# Ranking antibody Fv variants against an IrrE N-terminal-like domain-containing protein

The target was an IrrE N-terminal-like domain-containing protein, or possibly one domain of it: MTIEELLDSYGVELAYFDNELWPRPGIYIDEIKVVFVNKALSDESKKKVIFHELGHIDHDSSQYERRHEEFELQANRHMIRCLLEDEFDKVEDKHEFNYLSFMKRHNLKTTTDEVMVISEYYNLLDAV

The starting binder was an antibody Fv: VH: EVTLKESGPALVKPTQTLTLTCTFSGFSLSNSNAIAGWIRQPPGKALEWLANIDYDDWKLYNPSLKNRLTISKDTSKNQVVLTMTNMDPVDTATYYCARFINGAAPVWGQGTMVTVSS VL: DIQMTQSPSSLSASVGDRVTITCLASEDISELLAWYQQKPGKAPKLLIYAADRLESGVPSRFSGSGSGTDYTLTISSLQPEDFATYYCQQSRFGRVTFGGGTKVEIK

The predicted pose of the binder on its target:
């Protein structure tokens, strides 16, 4: 699924900002349905930020500070699923997809990352 | 069908360097999902992993043998190469190459027996 | 460095028996556990990957289970062709360790 297709499906607009204004990767603002992305990021990093921030679409922003860790883990899982889906579209045999190489390509290094990747990979494989 | 074939010397003298080559057929080592590696098995003993290499030359080595191992690949020849320095009679084993998918090895070569003796 | 302790080292069983082989990891391996069968003079054959997923073409009498550090291979009804040595293997972050093996002999 392309970034444009995903944004359209969520009814979300994309906007960019300068790193000088706010030195963070991005943010989703539910009140206006906009994902803001730091324009200084590489194209690959912008893509990851968009997928992560769209993972907040169902989060109640009034609860963010209290549930920060939970919401960020859910957004990271959403990002991982989107990245996997994007790569799955390019592979003829999904059983030959190698999630270890995927983790290296997307700079996913932690034990938490590995657990999420394994879980989402097999969820997608079983759905096929 | 993916097949792997090991090649190299059957006999090596102590202290020499062993060089083994694994040739892949039916699958390209340039594939972004390619991970290949080497496993050995002394006669009557357990399997021992040696090294893996991915498509982007990321390399992993068995820590107990790291100082003696070098893994490399030549994508133009679709080959993975293992070198092991300072061979000793205890290194006598069948050496297998394998393709790894998600940490498991569904495809193995037939293996090549390497004997280390005077 | 993750150690794999496989038990028993050998066993004798009759055709039709239920056979259980265990592997203990020195730390949590997140179900990144494979099982292999090896017959004399042959390369190992993958049976189970991701702790409980059956490799294509492997008979359904083979099953894997476990989580964390404790993993089990079960053969529900041993057949004559199951006479072999079995190995477990972990692969956290792509680093591979094999268990010591279990030789299954027919009584």
């Amino acid at each position: 699924m392309t970034i444009e297709e995903l944004l359209d499906s969520y009814g979300v607009e994309l906007a960019y900002f300068d790193n000088e204004l706010w030195p963070r990767p991005g943010i989703y603002i539910d009140e206006i349905k906009v994902v803001f992305v730091n324009k200084a990021l590489s194209d690959e990093s912008k893509k990851k930020v968009i997928f992560h921030e769209l993972g907040h679409i169902d989060h109640d922003s009034s609860q963010y500070e209290r549930r920060h860790e939970e919401f960020e883990l859910q957004a990271n899982r959403h990002m991982i699923r989107c990245l996997l889906e994007d790569e799955f579209d390019k592979v003829e045999d999904k059983h030959e997809f190698n999630y270890l190489s995927f983790m290296k390509r997307h700079n996913l290094k932690t034990t938490t990352d590995e657990v999420m990747v394994i879980s989402e990979y097999y969820n997608l494989l079983d759905a096929v | 069908e993916v097949t792997l074939k090991e090649s190299g010397p059957a006999l090596v003298k102590p202290t020499q360097t062993l060089t083994l080559t694994c040739t892949f057929s039916g699958f390209s080592l340039s594939n972004s999902n390619a991970i290949a590696g080497w496993i050995r098995q002394p006669p009557g003993k357990a399997l021992e992993w040696l090294a893996n290499i991915d498509y982007d030359d990321w390399k992993l080595y068995n820590p107990s043998l790291k100082n003696r191992l070098t893994i490399s690949k030549d994508t133009s020849k679709n080959q993975v190469v293992l070198t092991m320095t300072n061979m000793d009679p205890v290194d006598t084993a069948t050496y297998y190459c394998a393709r790894f998918i998600n940490g498991a090895a569904p495809v193995w070569g037939q293996g090549t027996m390497v004997t280390v003796s005077s | 460095d993750i150690q794999m302790t496989q038990s028993p080292s050998s066993l004798s069983a009759s055709v039709g028996d239920r056979v259980t082989i265990t592997c203990l990891a020195s730390e949590d391996i997140s179900e990144l556990l494979a099982w292999y069968q090896q017959k004399p003079g042959k390369a190992p054959k993958l049976l189970i990957y991701a702790a409980d997923r059956l490799e294509s073409g492997v008979p359904s009498r083979f099953s894997g289970s476990g989580s964390g550090t404790d993993y089990t291979l079960t053969i529900s009804s041993l057949q004559p062709e199951d006479f072999a040595t079995y190995y477990c293997q972990q692969s956290r972050f792509g680093r591979v360790t094999f268990g010591g093996g279990t030789k299954v002999e027919i009584k």

The site of interest was a largely helical surface near the target's C terminus. It combined hydrophobic and aromatic residues, including L100, I118 and Y122, with charged ones, including E96, K104, R105, E114 and D126. Loops contributed F97, N98, K109 and T110.

Binder residues are labelled VH or VL and numbered sequentially along each chain, not by an antibody convention. Nothing was measured experimentally; all structures and binding effects were computational predictions. Each design was made from, and compared with, the best so far, called the incumbent. The first incumbent was the starting Fv, whose position on the target could not be modelled reliably.

## Design 1: VL S30N, VL R53Q and VL G94S

One residue changed in each VL loop, and none of the three had a known target partner. Introduced into this binder, the mutations were a predicted setback for binding. The variant's placement was also uncertain, so contacts could not explain the result.

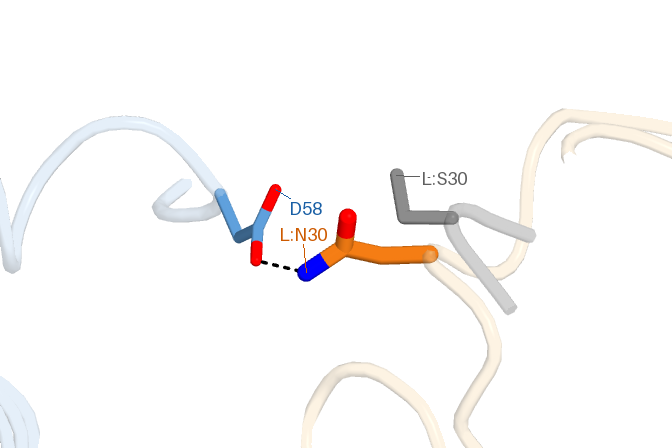
VL S30N is shown with target D58, the old binder laid onto the new pose (old side chain gray, new one orange, target residues blue). In every panel, a dashed line is a polar contact in that particular model; the discussion ignores those that don't recur across predictions.

## Design 2: VH I35L and VH I101T

Two isoleucines with undefined contacts were replaced, one in CDR-H1 by its isomer leucine and one in CDR-H3 by the smaller, polar threonine. Predicted binding after these mutations was weaker. No dependable complex emerged to distinguish the effect of altered branching from that of lost hydrophobic surface.

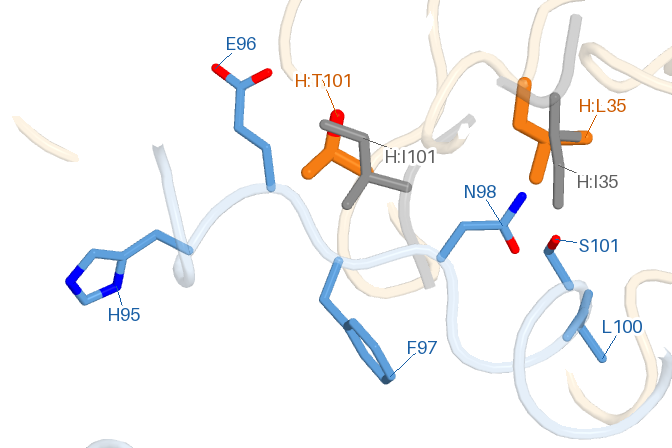
VH I101T and VH I35L are shown with target H95, E96, F97, N98, L100 and S101.

## Design 3: VH Y55L and VL F93Y

This design removed an aromatic ring from CDR-H2 and added a hydroxyl to one in CDR-L3, both at positions without established partners. As a variant of the incumbent, it was predicted to be a weaker binder. Its orientation remained unsettled, leaving the cause open.

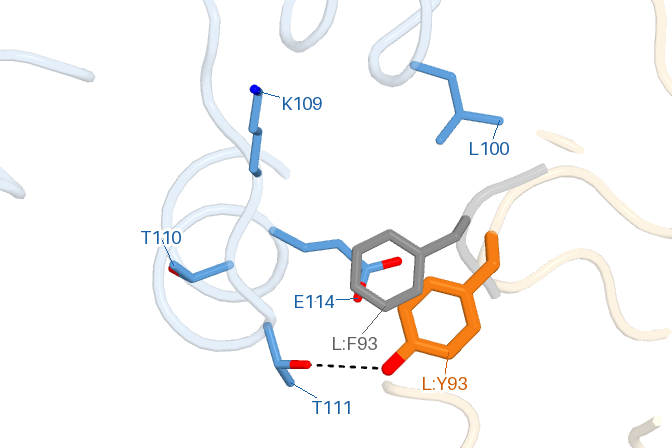
VL F93Y is shown with target L100, K109, T110, T111 and E114.

## Design 4: VH G103V and VL R53I

Branched hydrophobic residues replaced a CDR-H3 glycine and a CDR-L2 arginine, whose contacts were unknown. Predicted affinity was compromised. Valine restricts a backbone more than glycine does, and isoleucine removes a charge, but there was no trustworthy interface against which to test either explanation.

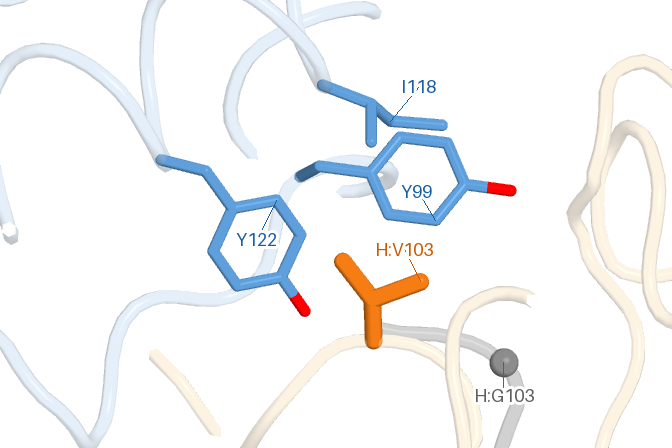
VH G103V is shown with target Y99, I118 and Y122, the old binder laid onto the new pose.

## Design 5: VH W58D, VH N102F and VL F93L

A CDR-H2 tryptophan became acidic, a CDR-H3 asparagine became aromatic, and a CDR-L3 phenylalanine became aliphatic. What they had touched was unclear. Computed binding by the variant trailed that of the incumbent, and the model was too uncertain to separate three such different changes.

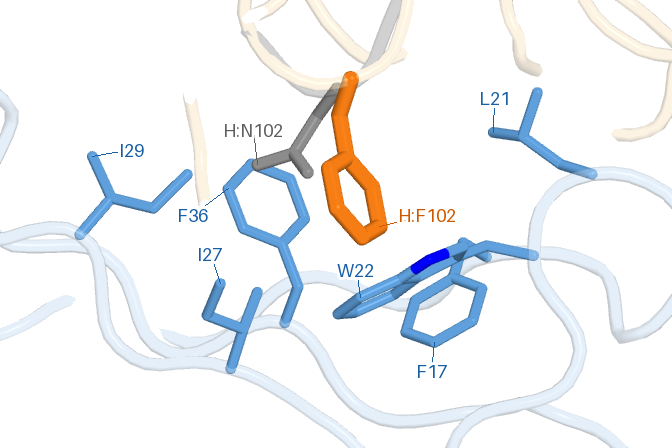
VH N102F is shown with target F17, L21, W22, I27, I29 and F36, the old binder laid onto the new pose.

## Design 6: VH I35T, VH W58D and VL R53N

Smaller polar or acidic side chains entered CDR-H1, CDR-H2 and CDR-L2, replacing residues with no assigned contacts. Together they were a setback for modelled binding. Lost hydrophobic surface or a more negative charge may have mattered, although the variant could not be placed securely.

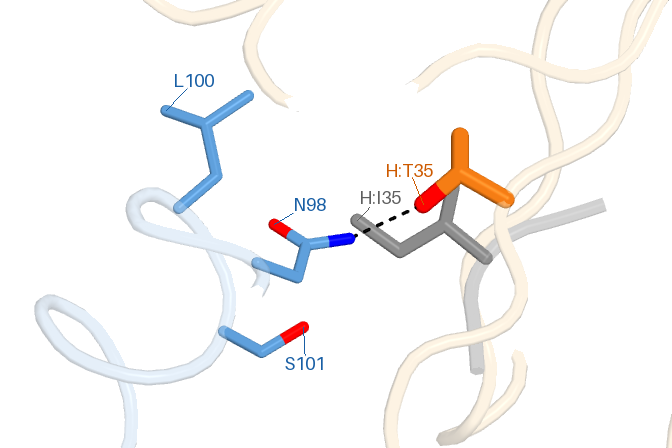
VH I35T is shown with target N98, L100 and S101.

## Design 7: VH Y55T and VL R53V

Two long side chains in CDR-H2 and CDR-L2, their partners undetermined, gave way to short, branched ones. Binding afterwards was expected to be weaker. Both mutations reduced reach, but no reliable contacts linked this to the outcome.

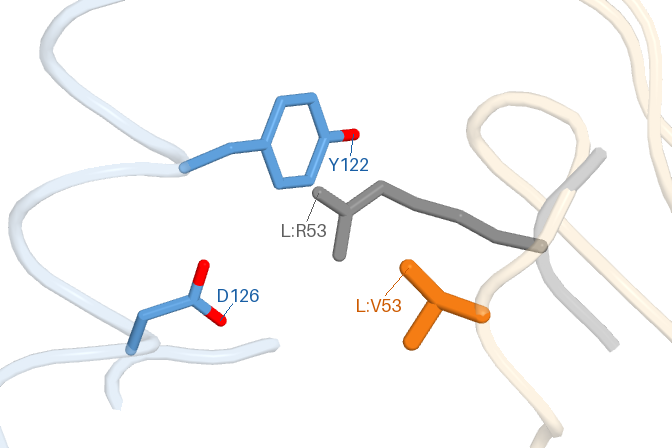
VL R53V is shown with target Y122 and D126.

## Design 8: VH Y55F and VL F93Y

Here a hydroxyl was removed from CDR-H2 and another added to CDR-L3, on rings whose contacts were unresolved. The variant was computed to bind the target more weakly than the incumbent. Its interface was again indefinite, but keeping both rings was evidently not enough.

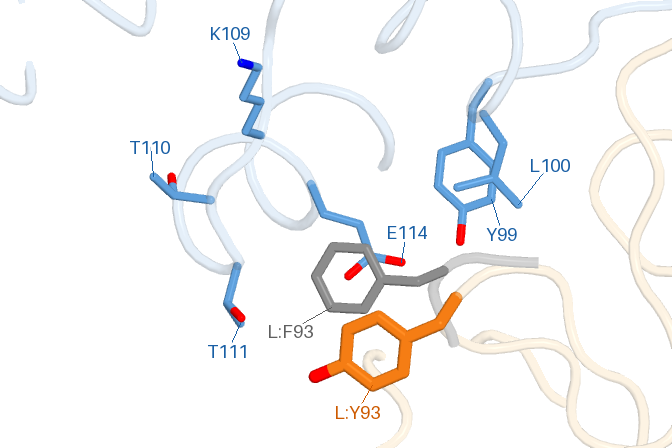
VL F93Y is shown with target Y99, L100, K109, T110, T111 and E114.

## Design 9: VH N33L, VH D56G and VL R53K

CDR-H1 lost an amide, CDR-H2 lost a carboxylate, and CDR-L2 exchanged one basic residue for another, all at positions without known partners. Modelled affinity fell. Preserving the charge at VL 53 did not protect this combination, and the ambiguous complex offered no reason.

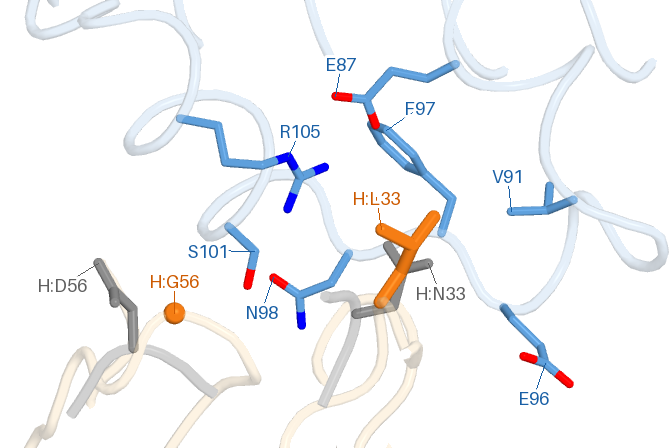
VH N33L and VH D56G are shown with target E87, V91, E96, F97, N98, S101 and R105.

## Design 10: VH F27Y and VL R53N

A CDR-H1 ring gained a hydroxyl while the CDR-L2 arginine became a short, neutral amide. Neither original residue had defined contacts. Predicted binding by the variant fell short of the incumbent's, with no firm structure to say why.

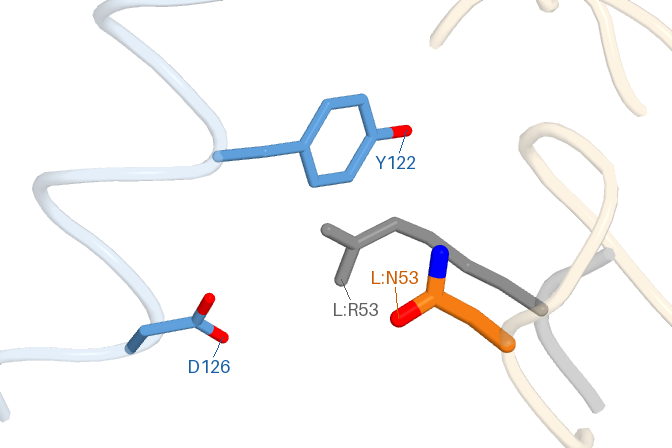
VL R53N is shown with target Y122 and D126.

## Design 11: VL R53V and VL R92S

Arginines with unidentified partners were removed from CDR-L2 and CDR-L3. In this binder, the pair was a predicted setback. Losing two positive charges could have reduced attraction to acidic target residues, but the geometry was too doubtful to confirm it. The starting Fv remained the incumbent.

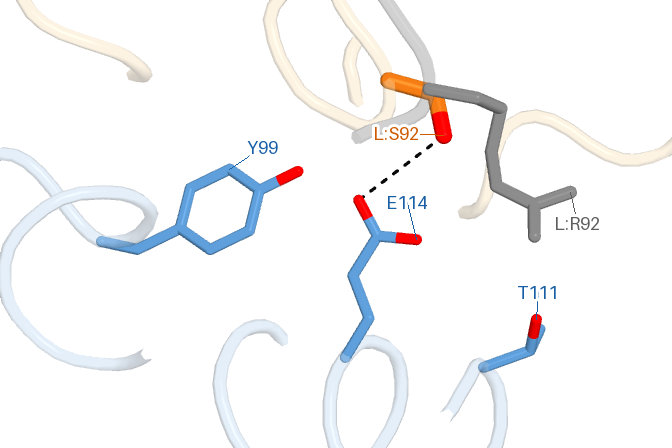
VL R92S is shown with target Y99, T111 and E114.

## Design 12: VH S32I, VH W58L and VL L32A

A CDR-H1 serine became larger and hydrophobic, while side chains in CDR-H2 and CDR-L1 shrank. Their earlier contacts were unknown. Predicted binding after these mutations was stronger, and all three were carried forward.

The Fv now had a well-defined position. VH I32 lay against target R105 and VH L58 against target K104, whereas VL A32 made no consistent contact. Arginine and lysine have long hydrocarbon stems beneath their charged tips, so hydrophobic residues can pack against them. The new isoleucine may have helped in this way, although no mutation was tested alone.

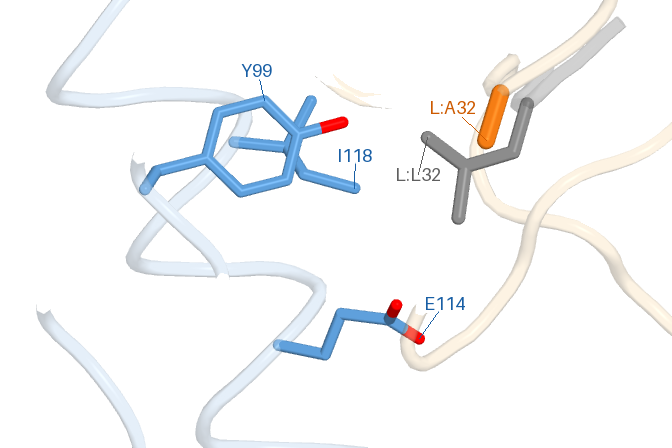
VL L32A is shown with target Y99, E114 and I118.

## Design 13: VL A32I and VL F93L

VL A32 in CDR-L1 had lacked a steady partner. VL F93 in CDR-L3 had rested against target K109, T110, T111 and E114, its backbone hydrogen-bonding to the last. With isoleucine and leucine in their places, the variant was predicted to be a stronger binder and became the incumbent.

VL I32 reached target E114 and I118, plausibly filling space that alanine had left empty. VL L93 gave up target K109 and T110 but kept the other contacts, including the hydrogen bond. Elsewhere, VH N33 and VL R92 gained hydrogen bonds to the backbones of target E96 and T111, respectively, while the VH N102 backbone lost one to target Y99. The benefit could only be assigned to the pair.

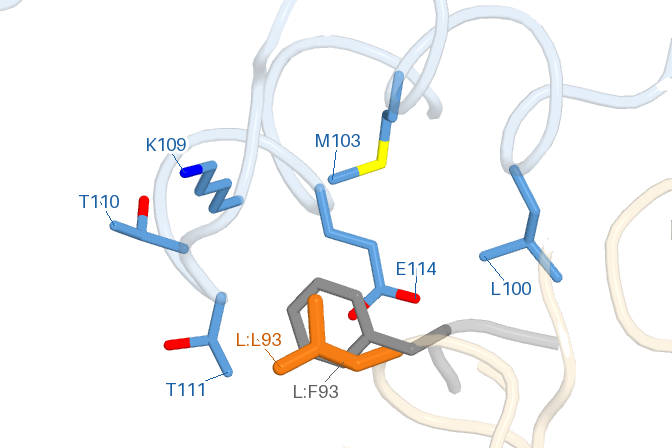
VL F93L is shown with target L100, M103, K109, T110, T111 and E114.

## Design 14: VH N33D, VH I35G and VL L93F

In CDR-H1, VH N33 had lain along target E96, F97 and N98, hydrogen-bonding to the backbone of the first and last, and VH I35 had touched target N98 and L100. VL L93 had contacted target T111 and E114. Predicted affinity for the triple mutant was severely compromised, and the incumbent stayed.

The complex could no longer be modelled reliably, so any reason rested on the old contacts. An aspartate side chain cannot donate hydrogen bonds as asparagine does, and might have repelled target E96. Glycine would have removed the isoleucine's packing. Phenylalanine at VL 93 had been compatible with a defined interface in design 12, making it a less likely sole cause.

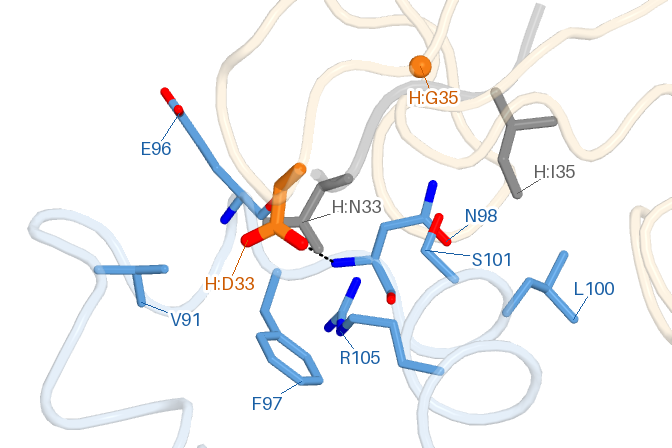
VH N33D and VH I35G are shown with target V91, E96, F97, N98, L100, S101 and R105.

## Design 15: VH I35V, VH Y55W and VL L93I

Each mutation kept its chemical class but changed size or branching. VH I35 had met target N98 and L100, VH Y55 target S101, and VL L93 target T111 and E114. Computed binding by the variant trailed far behind that of the incumbent.

No credible new contacts could be assigned. The result suggested that at least one of these positions was sensitive to shape, since even a conservative replacement can leave a gap or cause a clash.

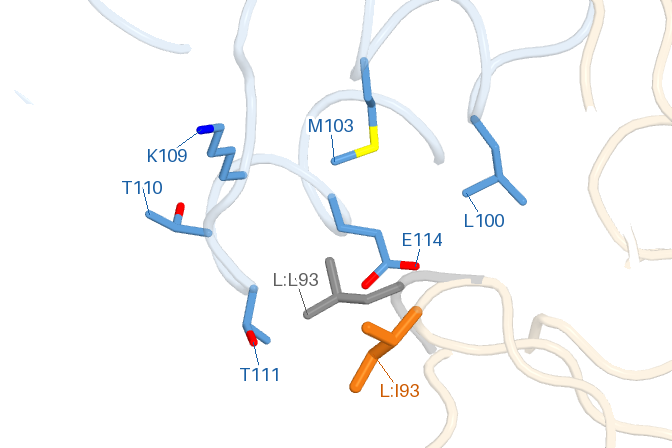
VL L93I is shown with target L100, M103, K109, T110, T111 and E114.

## Design 16: VH D54Y and VH N102L

VH D54 in CDR-H2 had only grazed target S101. VH N102 in CDR-H3 had hydrogen-bonded to the backbone of target F97 and leaned against target Y121. Introducing tyrosine and leucine was a large setback for predicted binding, and neither was kept.

The variant had no settled position on the target. Leucine resembles asparagine in size but cannot form its side-chain hydrogen bonds, and may have left a target backbone group unsatisfied. The bulky tyrosine might also have crowded the interface.

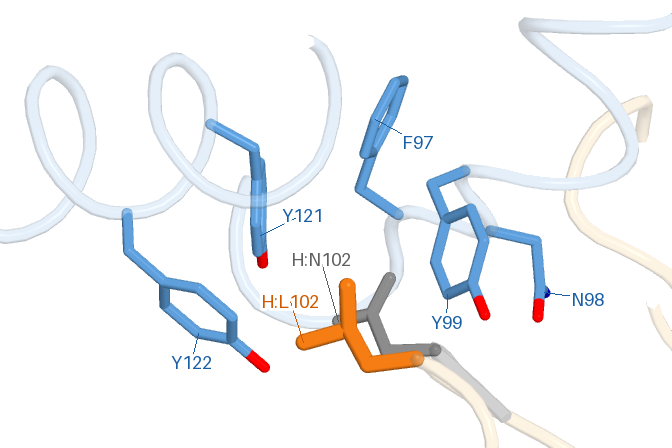
VH N102L is shown with target F97, N98, Y99, Y121 and Y122, the variant laid onto the earlier design's pose.

## Design 17: VH L58W and VL R92M

VH L58, which reverted to the starting tryptophan, had touched target K104. VL R92 had formed a salt bridge with target E114, packed against target T111 and hydrogen-bonded to its backbone. Predicted binding after the two mutations was much stronger, and both were retained.

VH W58 spanned target L100 and K104, while VL M92 kept only the packing against target T111. VH Y55 gained a hydrogen bond to target R105, and VH N102 gained packing against target N98. VH N33 lost its packing there and its bond to the target E96 backbone, and the VH D56 backbone lost a bond to target K104.

The broad indole ring may have buried enough hydrophobic surface to outweigh these losses. Methionine may also have helped, since an interfacial salt bridge does not always repay the cost of stripping water from its charges. The two effects were not separated.

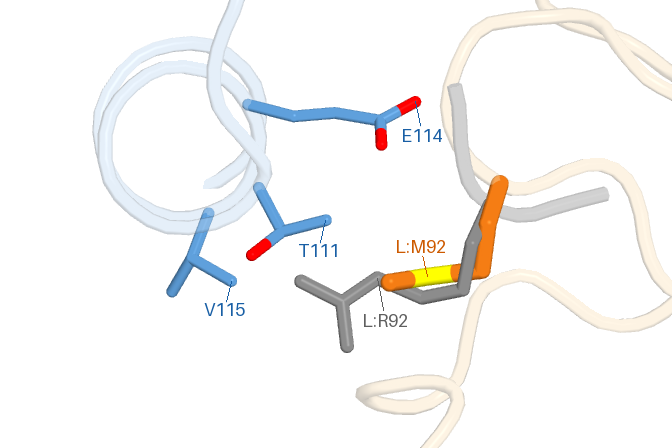
VL R92M is shown with target T111, E114 and V115.

## What the predictions favored

Design 17 was the best overall, with a confidently modelled interface and predicted binding far above that of the start. It differed from the starting Fv by VH S32I, VL L32I, VL R92M and VL F93L.

Its sequence was: VH: EVTLKESGPALVKPTQTLTLTCTFSGFSLSNINAIAGWIRQPPGKALEWLANIDYDDWKLYNPSLKNRLTISKDTSKNQVVLTMTNMDPVDTATYYCARFINGAAPVWGQGTMVTVSS VL: DIQMTQSPSSLSASVGDRVTITCLASEDISEILAWYQQKPGKAPKLLIYAADRLESGVPSRFSGSGSGTDYTLTISSLQPEDFATYYCQQSMLGRVTFGGGTKVEIK

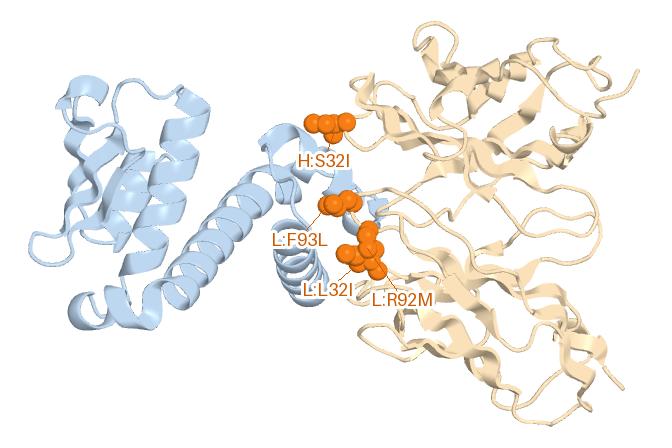
The whole final complex is shown with the target pale blue, the binder pale orange and the side chains that differ from the start as orange spheres.

The predictions favored neutral hydrogen-bonding side chains along the target backbone from F97 to Y99. Asparagines at VH 33 and VH 102 filled this role, the latter also bonding to target Y121. Nearby, VH D54 bonded to target S101 and VH Y55 to target R105.

Around these polar contacts, they favored hydrophobic packing: VH I32 against target R105, VH I35 against target N98, and VH W58 across target L100 and K104. Medium-sized nonpolar residues, VL I32, M92 and L93, covered the patch formed by target T111, E114 and I118.

Two arginines supplied salt bridges, VH R99 to target E96 and VL R53 to target D126. The latter also joined VL Y49 and A50 against target Y122, which might explain why every design replacing it ranked lower, although lysine fared no better in the one combination tried and none of those complexes was well defined.

The predictions disfavored combinations that removed either asparagine, replaced VL R53, or reshaped VH I35 or VH Y55. Because mutations always came in groups, these cautions applied more firmly to the combinations than to any single residue.